Our target was a fimbrial chaperone from Enterobacterales, possibly just one domain of it.

Target sequence (residues written without a prefix): MTWHQEGALRIKAINPTPYYITYNKISVGQDKQLTPVEQSGMIAPFSSKIFSLKEKPILTNKVTWVVVNDYGGYQQGESTLE

Starting antibody Fv (heavy chain H:, light chain L:, each numbered sequentially): VH: QVQLQESGPGLVKPSQTLSLTCTVSAYSISNGYSWNWIRQHPGKGLEWIGYIFDDGETYYNPSLKSRVTISRDTSKNQFSLKLSSVTAADTAVYYCARGLFSPKKQSWGQGTTLTVSS VL: DIQMTQSPSSLSASVGDRVTITCRASQNIDNYLAWYQQKPGKVPKPLIYSASNLQSGVPSRFSGSGSGTDFTLTISSLQPEDVATYFCHQNYEDTLTFGAGTKLELK

Folding the sequences together gives this model.
């Protein structure tokens, strides 16, 4: 997975894997400085998805996310925003 | 790593259409980032012209929007600038660049001079 | 569009001087400010991102500060190789804009 800042209020996730990845929550930032995307979602195998923001985040190189695992539970993590 | 190289005619007559191509190596233009055109007039500052995203969506400087088209050829890993109805005011060094929203992954071409002269 | 006003337009300084260049945005841009260095006859080179972070390989004598509308680039001890034009740039909105530049020369 790679995450790209592609416009002032636009980020793109690229899924190079053969698996569906379902995000319950996606935010730009980390810790106490999170700016959520308008609508999270699922990214199909070998595909990409654009996520829009309603407001400007504090500029950072991080994305914080919550993924739905194979057991229906939630796992949180963070990735570099390029 | 990633390398960008501008190419174009060098000299264009007034009222013609300027056409420049940026050839990208070691990175696919379909794999993230904005792909930008910037110009610099003689002895002046930088002016952003526009960009095309890796999915083909474009954004243009409002002051140039009526004359500008940015396009891509993913099979050649190239993106191009067309600027119509040029005048002497369009004489500049033209740069292509990756990722003006991606400060750690930003890359610039070396620039190509375009002169508009009768 | 967000206008970027640089000051001064040019300056001369001696080797070892502390140099300060300012950039003012016409509206709040948080920390969405970059500094570029362009040496004579060369392509612009990214110097500082997010107002205060040095790009890889940039000497520690360079620093950036500010947020919101007022930003400063500082060279703590000027070296001969720092002769260049310096530009600020905002990426707060999709319409990207640059300052007009500050030309730095040796006395």

Every structure and outcome here was predicted by a model, and nobody measured any binding.

## Step 1: Light position 30

We begin in CDR-L1 with L:Asp30Leu. The aspartate only grazed the target's Lys56 and Pro57.

Predicted affinity increased, and this design became the parent. The leucine settled against Lys56, while H:Phe101 lost touch with Ala8. A lysine's long hydrocarbon stem probably offered leucine a surface that the short, charged aspartate had used poorly.

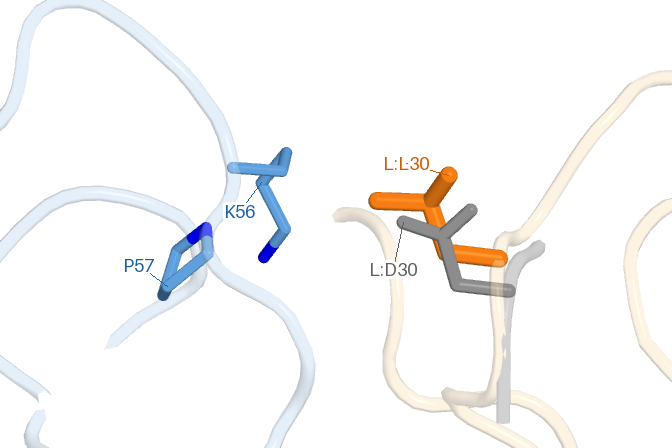
L:Asp30Leu beside Lys56 and Pro57, with the old side chain gray, the new one orange and the target's residues blue. The close-ups each come from a single predicted structure, whose polar contacts are dashed; the text follows the consensus of the predictions, so the two can differ.

## Step 2: Heavy 32, light 92

Next came H:Gly32Glu with L:Tyr92Leu. The CDR-H1 glycine lay just within reach of His4, Glu6 and Ile14. The CDR-L3 tyrosine rested against Lys56 and hydrogen-bonded to it through its own backbone.

Predicted affinity decreased sharply, so the parent stayed. The model could not place the variant reliably. An acid near Glu6 or the loss of the ring could have been responsible.

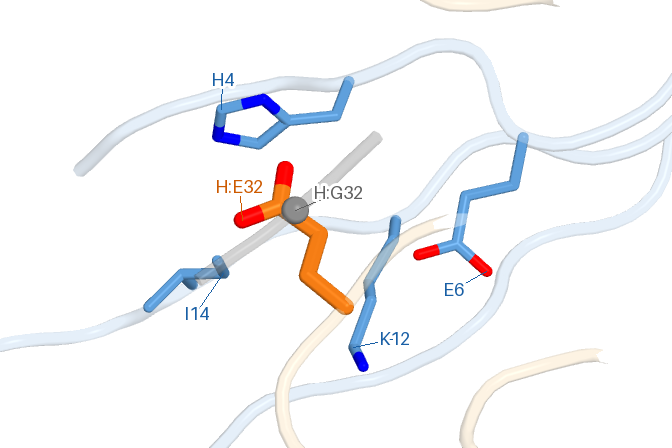
H:Gly32Glu with His4, Glu6, Lys12 and Ile14.

## Step 3: Light 30 and 92

L:Leu30Asp and L:Tyr92Asp put acids in place of residues that both leaned on Lys56.

The result was a decrease in predicted affinity, and we kept the parent. No dependable pose emerged. Opposite charges look attractive on paper, but this lysine may have been more useful as a surface to lie against.

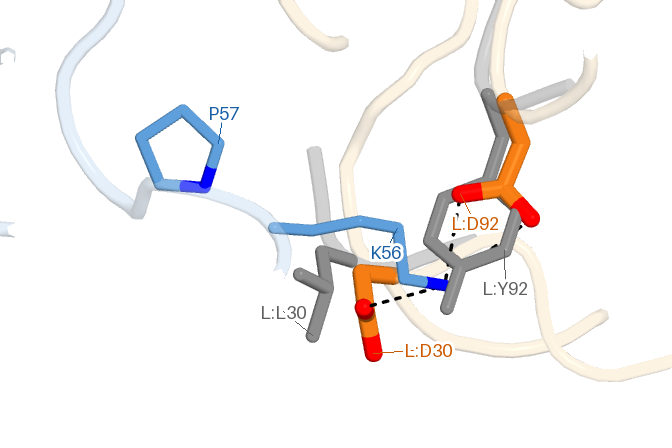
L:Tyr92Asp and L:Leu30Asp near Lys56 and Pro57.

## Step 4: Heavy position 103

In CDR-H3, H:Pro103Arg replaced a proline that had no consistent contact with the target.

Predicted affinity was essentially unchanged, and the edit was not carried forward. The arginine hydrogen-bonded to Gln5 and the backbone of Thr60, but H:Ser102 lost its bond to the backbone of Glu82. Gains and losses may simply have cancelled.

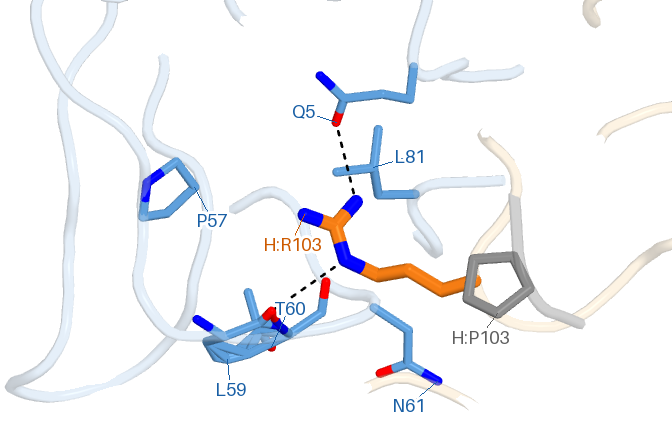
H:Pro103Arg among Gln5, Leu59, Thr60 and Asn61.

## Step 5: Heavy position 54

Now consider H:Asp54Tyr in CDR-H2. The aspartate lay against Lys12 and formed a salt bridge with it, but also sat near the like-charged Glu6.

Predicted affinity decreased, leaving the parent in place. The binding geometry became uncertain. The salt bridge was probably worth more than any relief from repulsion, though tyrosine's bulk could also have mattered.

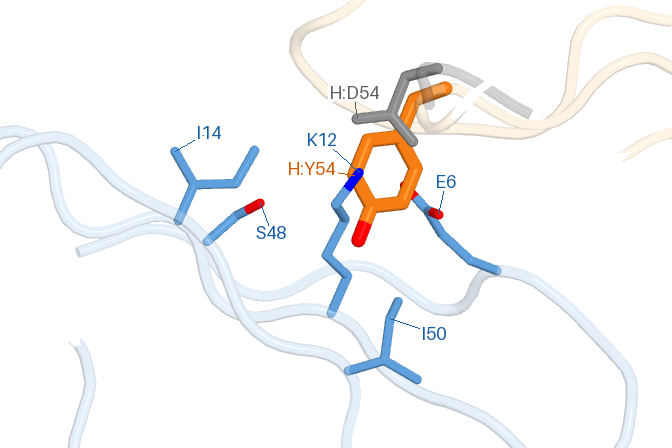
H:Asp54Tyr, overlaid on the parent's pose, with Glu6, Lys12 and Ile14.

## Step 6: Heavy 53, light 30

H:Phe53Leu was paired with L:Leu30Tyr. The CDR-H2 phenylalanine covered Glu6, Gly7 and Arg10, and the leucine touched Lys56.

Here predicted affinity decreased, and both edits were dropped. There was no trustworthy structure to inspect. A flat ring may have suited that stretch of target better than branched leucine, but the light-chain edit could equally have been the cause.

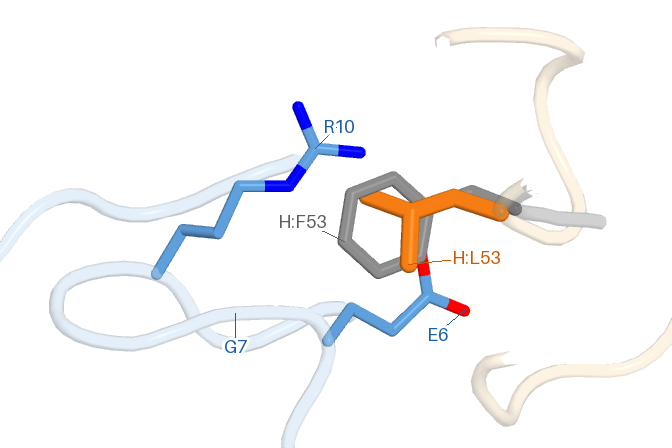
H:Phe53Leu, overlaid on the parent's pose, with Glu6, Gly7 and Arg10.

## Step 7: Light 30 and 92

We returned to the neighbors of Lys56 with L:Leu30Phe and L:Tyr92Pro. Both old side chains touched that lysine, and the tyrosine added its backbone hydrogen bond.

A large decrease in predicted affinity followed, and the parent stood. The model settled on no clear arrangement. Proline both removes the aromatic ring and constrains the backbone, which made it a plausible cause, though the edits were not separated.

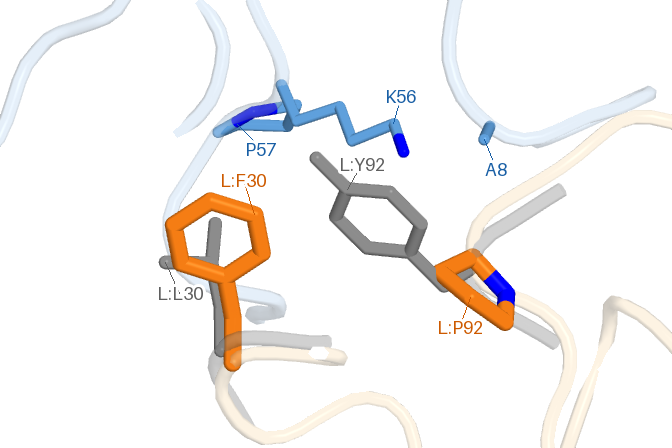
L:Tyr92Pro and L:Leu30Phe with Ala8, Lys56 and Pro57.

## Step 8: Heavy 31, light 92

This step combined H:Asn31Phe and L:Tyr92Arg. The CDR-H1 asparagine skimmed His4 and Ile14, while the tyrosine still held Lys56.

Predicted affinity decreased, and neither edit was kept. The pose was unreliable. Arginine would have traded the ring for a positive charge beside a lysine, and the phenylalanine's share was unknown.

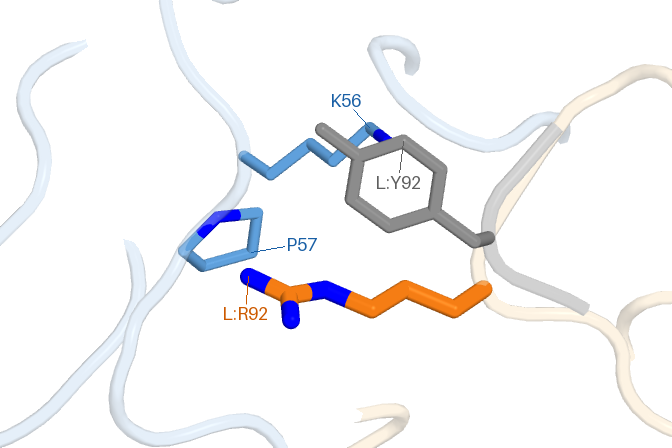
L:Tyr92Arg beside Lys56 and Pro57.

## Step 9: Heavy 31, light 94

Then came H:Asn31Asp with L:Asp94Tyr. The asparagine was marginal to His4 and Ile14, and the CDR-L3 aspartate hydrogen-bonded to the backbone of Ala8.

Predicted affinity increased greatly, giving us a new parent. H:Asp31 remained peripheral, while L:Tyr94 lay against Gly7, where the absence of a side chain can let a ring approach the backbone. Elsewhere, H:Pro103 now met Gln5, Leu59 and Thr60. H:Phe53 left Gly7, H:Phe101 left Gln5, and H:Ser102 lost its bond to Glu82. The interface seems to have reseated itself, although neither edit alone can be credited.

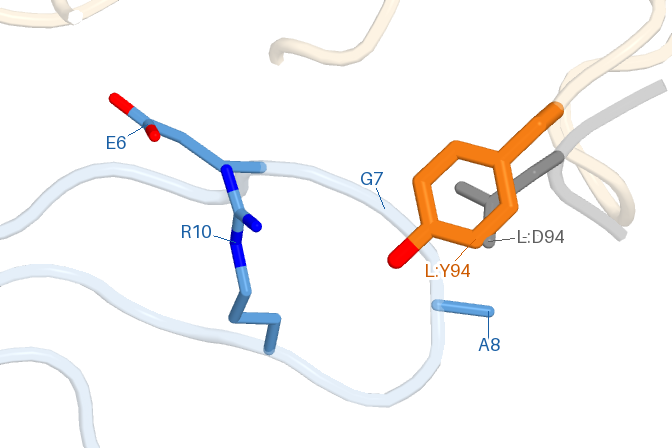
L:Asp94Tyr with Glu6, Gly7, Ala8 and Arg10.

## Step 10: Light position 92

L:Tyr92Phe removed only the hydroxyl from the residue that lay along Lys56 and bonded to it through the backbone.

Predicted affinity decreased steeply, and the tyrosine stayed. The complex could no longer be modelled with confidence. The contacts did not explain this, since phenylalanine retains both ring and backbone. Along with the earlier substitutions, it suggested a preference for tyrosine itself.

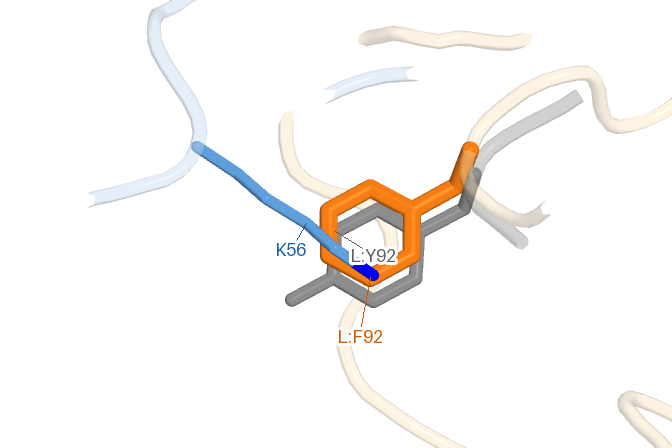
L:Tyr92Phe, overlaid on the parent's pose, beside Lys56.

## Step 11: Heavy 103, light 91

H:Pro103Tyr came with L:Asn91Ala. By now the proline nestled among Gln5, Leu59, Thr60 and Asn61, while the CDR-L3 asparagine just brushed Leu59.

The pair brought a large decrease in predicted affinity and was set aside. The tyrosine kept only Leu59, and the alanine made no lasting contact. A bulky ring probably fitted the proline's niche poorly, though the alanine may have contributed.

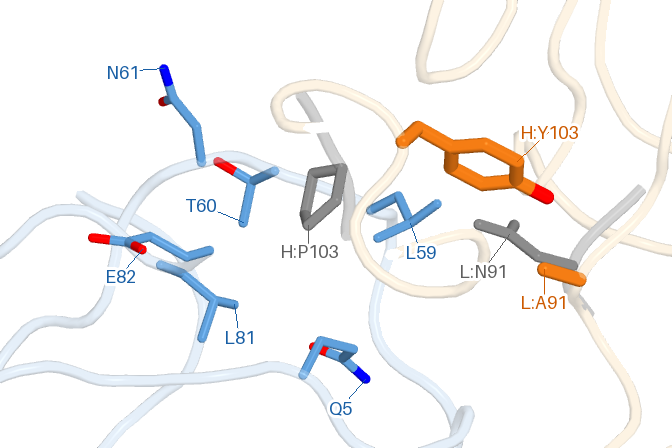
H:Pro103Tyr and L:Asn91Ala with Gln5, Leu59, Thr60 and Asn61.

## Step 12: Heavy position 103

H:Pro103Arg appeared again, this time replacing a proline in contact with Gln5, Leu59, Thr60 and Asn61.

On this parent, predicted affinity decreased sharply, so proline remained. No convincing pose was found. Remember that the same edit was neutral in step 4, when the proline had no stable contacts. It apparently became costly once there was a close fit to lose.

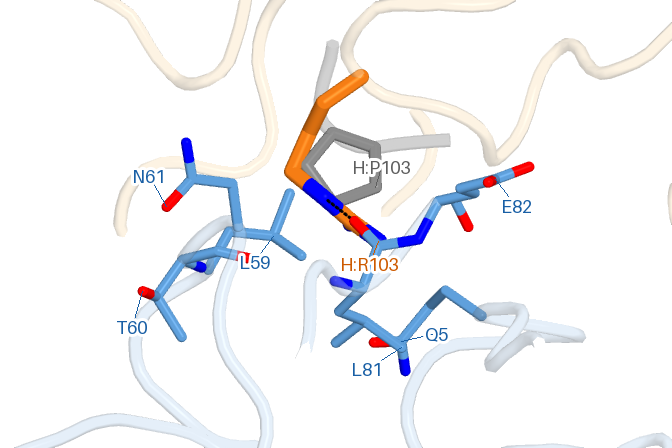
H:Pro103Arg with Gln5, Leu59, Thr60, Asn61, Leu81 and Glu82.

## Step 13: Heavy position 32

H:Gly32Met added a long side chain where glycine had only fleeting contact with His4, Glu6 and Ile14.

Predicted affinity decreased greatly, and the parent was retained. The methionine did reach His4 and Ile14, and the backbone of H:Asp31 gained a hydrogen bond to Lys12. But H:Tyr33 lost its contacts with His4 and Glu82, including the hydrogen bond to Glu82. A side chain here seems to have displaced a more valuable neighbor, which might also apply to the glutamate in step 2.

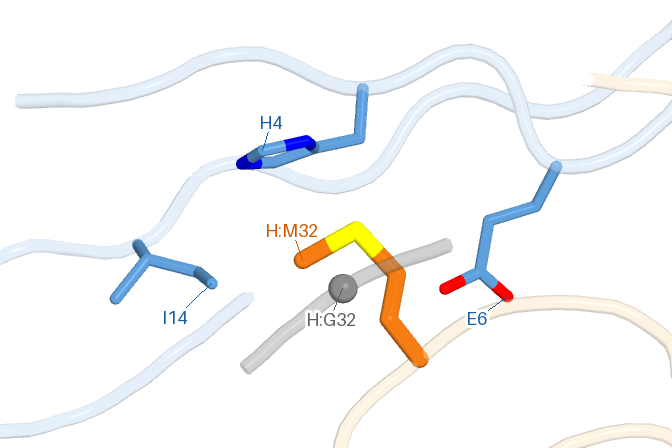
H:Gly32Met with His4, Glu6 and Ile14.

## Step 14: Heavy 102, light 49

H:Ser102Leu in CDR-H3 was joined by L:Tyr49Glu in the framework. The serine lightly touched Glu82, and the tyrosine did the same with Asn61.

We saw a large decrease in predicted affinity and kept neither edit. The variant's placement was uncertain, and such faint contacts did not account for the loss. Either residue might have been supporting the shape of the loops.

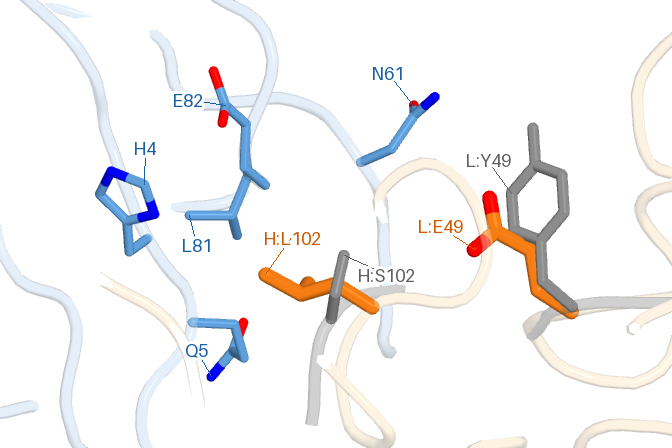
H:Ser102Leu and L:Tyr49Glu, overlaid on the parent's pose, with Asn61, Leu81 and Glu82.

## Step 15: Heavy 55, light 50

H:Asp55Glu was combined with L:Ser50Met. In this parent, the CDR-H2 aspartate hardly reached Arg10 and Lys12, and the CDR-L2 serine sat against Leu59.

Predicted affinity increased, and the pair entered the parent. The glutamate formed a salt bridge with Lys12, despite lying near Glu6. The methionine spanned Leu59 and Thr60, while L:Leu30 eased away from Lys56. Extra reach could have helped at either position.

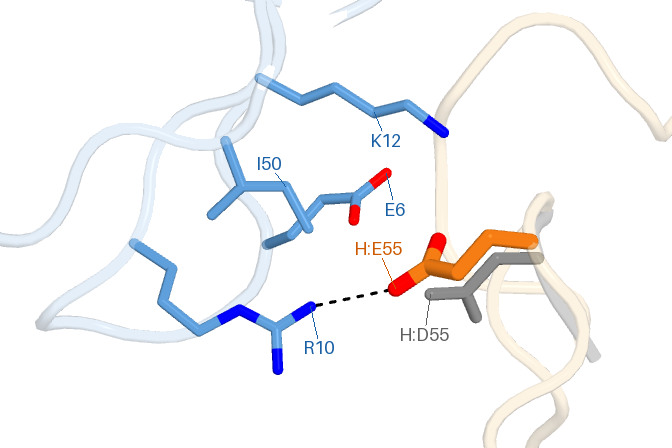
H:Asp55Glu with Glu6, Arg10, Lys12 and Ile50.

## Step 16: Light 30 and 32

L:Leu30Tyr came with L:Tyr32Phe in CDR-L1. The leucine now only skirted Lys56, Pro57 and Ile58. The tyrosine lay against Ala8, Pro57 and Leu59 and hydrogen-bonded to the backbone of Pro57.

Predicted affinity decreased sharply, and the parent stayed. The model gave no secure pose. Losing the hydroxyl probably broke the bond to Pro57, although a ring at L:30 had also featured in earlier decreases.

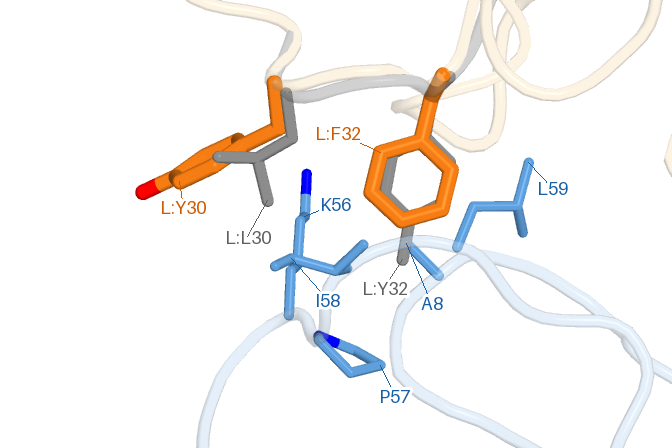
L:Tyr32Phe and L:Leu30Tyr, overlaid on the parent's pose, with Ala8, Lys56, Pro57, Ile58 and Leu59.

## What this target wants

The best design was the parent from step 15, carrying L:Asp30Leu, H:Asn31Asp, L:Asp94Tyr, H:Asp55Glu and L:Ser50Met. Its interface was confidently modelled, and its predicted affinity was far above that of the start.

Final sequence: VH: QVQLQESGPGLVKPSQTLSLTCTVSAYSISDGYSWNWIRQHPGKGLEWIGYIFDEGETYYNPSLKSRVTISRDTSKNQFSLKLSSVTAADTAVYYCARGLFSPKKQSWGQGTTLTVSS VL: DIQMTQSPSSLSASVGDRVTITCRASQNILNYLAWYQQKPGKVPKPLIYMASNLQSGVPSRFSGSGSGTDFTLTISSLQPEDVATYFCHQNYEYTLTFGAGTKLELK

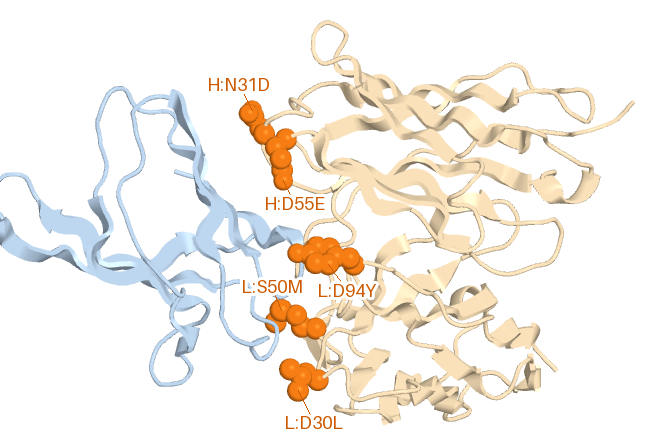
The final complex, with the target pale blue, the binder pale orange and side chains that differ from the start as orange spheres.

The predictions favored acids facing the target's basic residues Lys12 and Arg10: H:Asp54 and H:Glu55 at the lysine, and H:Glu57 at the arginine. Around Lys56 to Thr60, they favored nonpolar surface and hydrogen bonds. L:Tyr92 held Lys56, L:Tyr32 and L:Asn31 bonded to the target's backbone, L:Met50 covered Leu59 and Thr60, and leucine was preferred to aspartate at L:30.

Aromatic rings lined Glu6 and Gly7, supplied by H:Phe53, H:Phe101 and L:Tyr94. Compact H:Pro103 fitted among Gln5, Leu59 to Asn61, Leu81 and Glu82. H:Tyr33 engaged His4 and Glu82, with glycine beside it apparently leaving the room it needed.

The predictions argued against replacing L:Tyr92, even with phenylalanine, giving up the acid at H:54, adding bulk at H:32, or enlarging H:Pro103 once it was seated. Above all, they favored new contacts only when these did not cost the ones carrying the interface.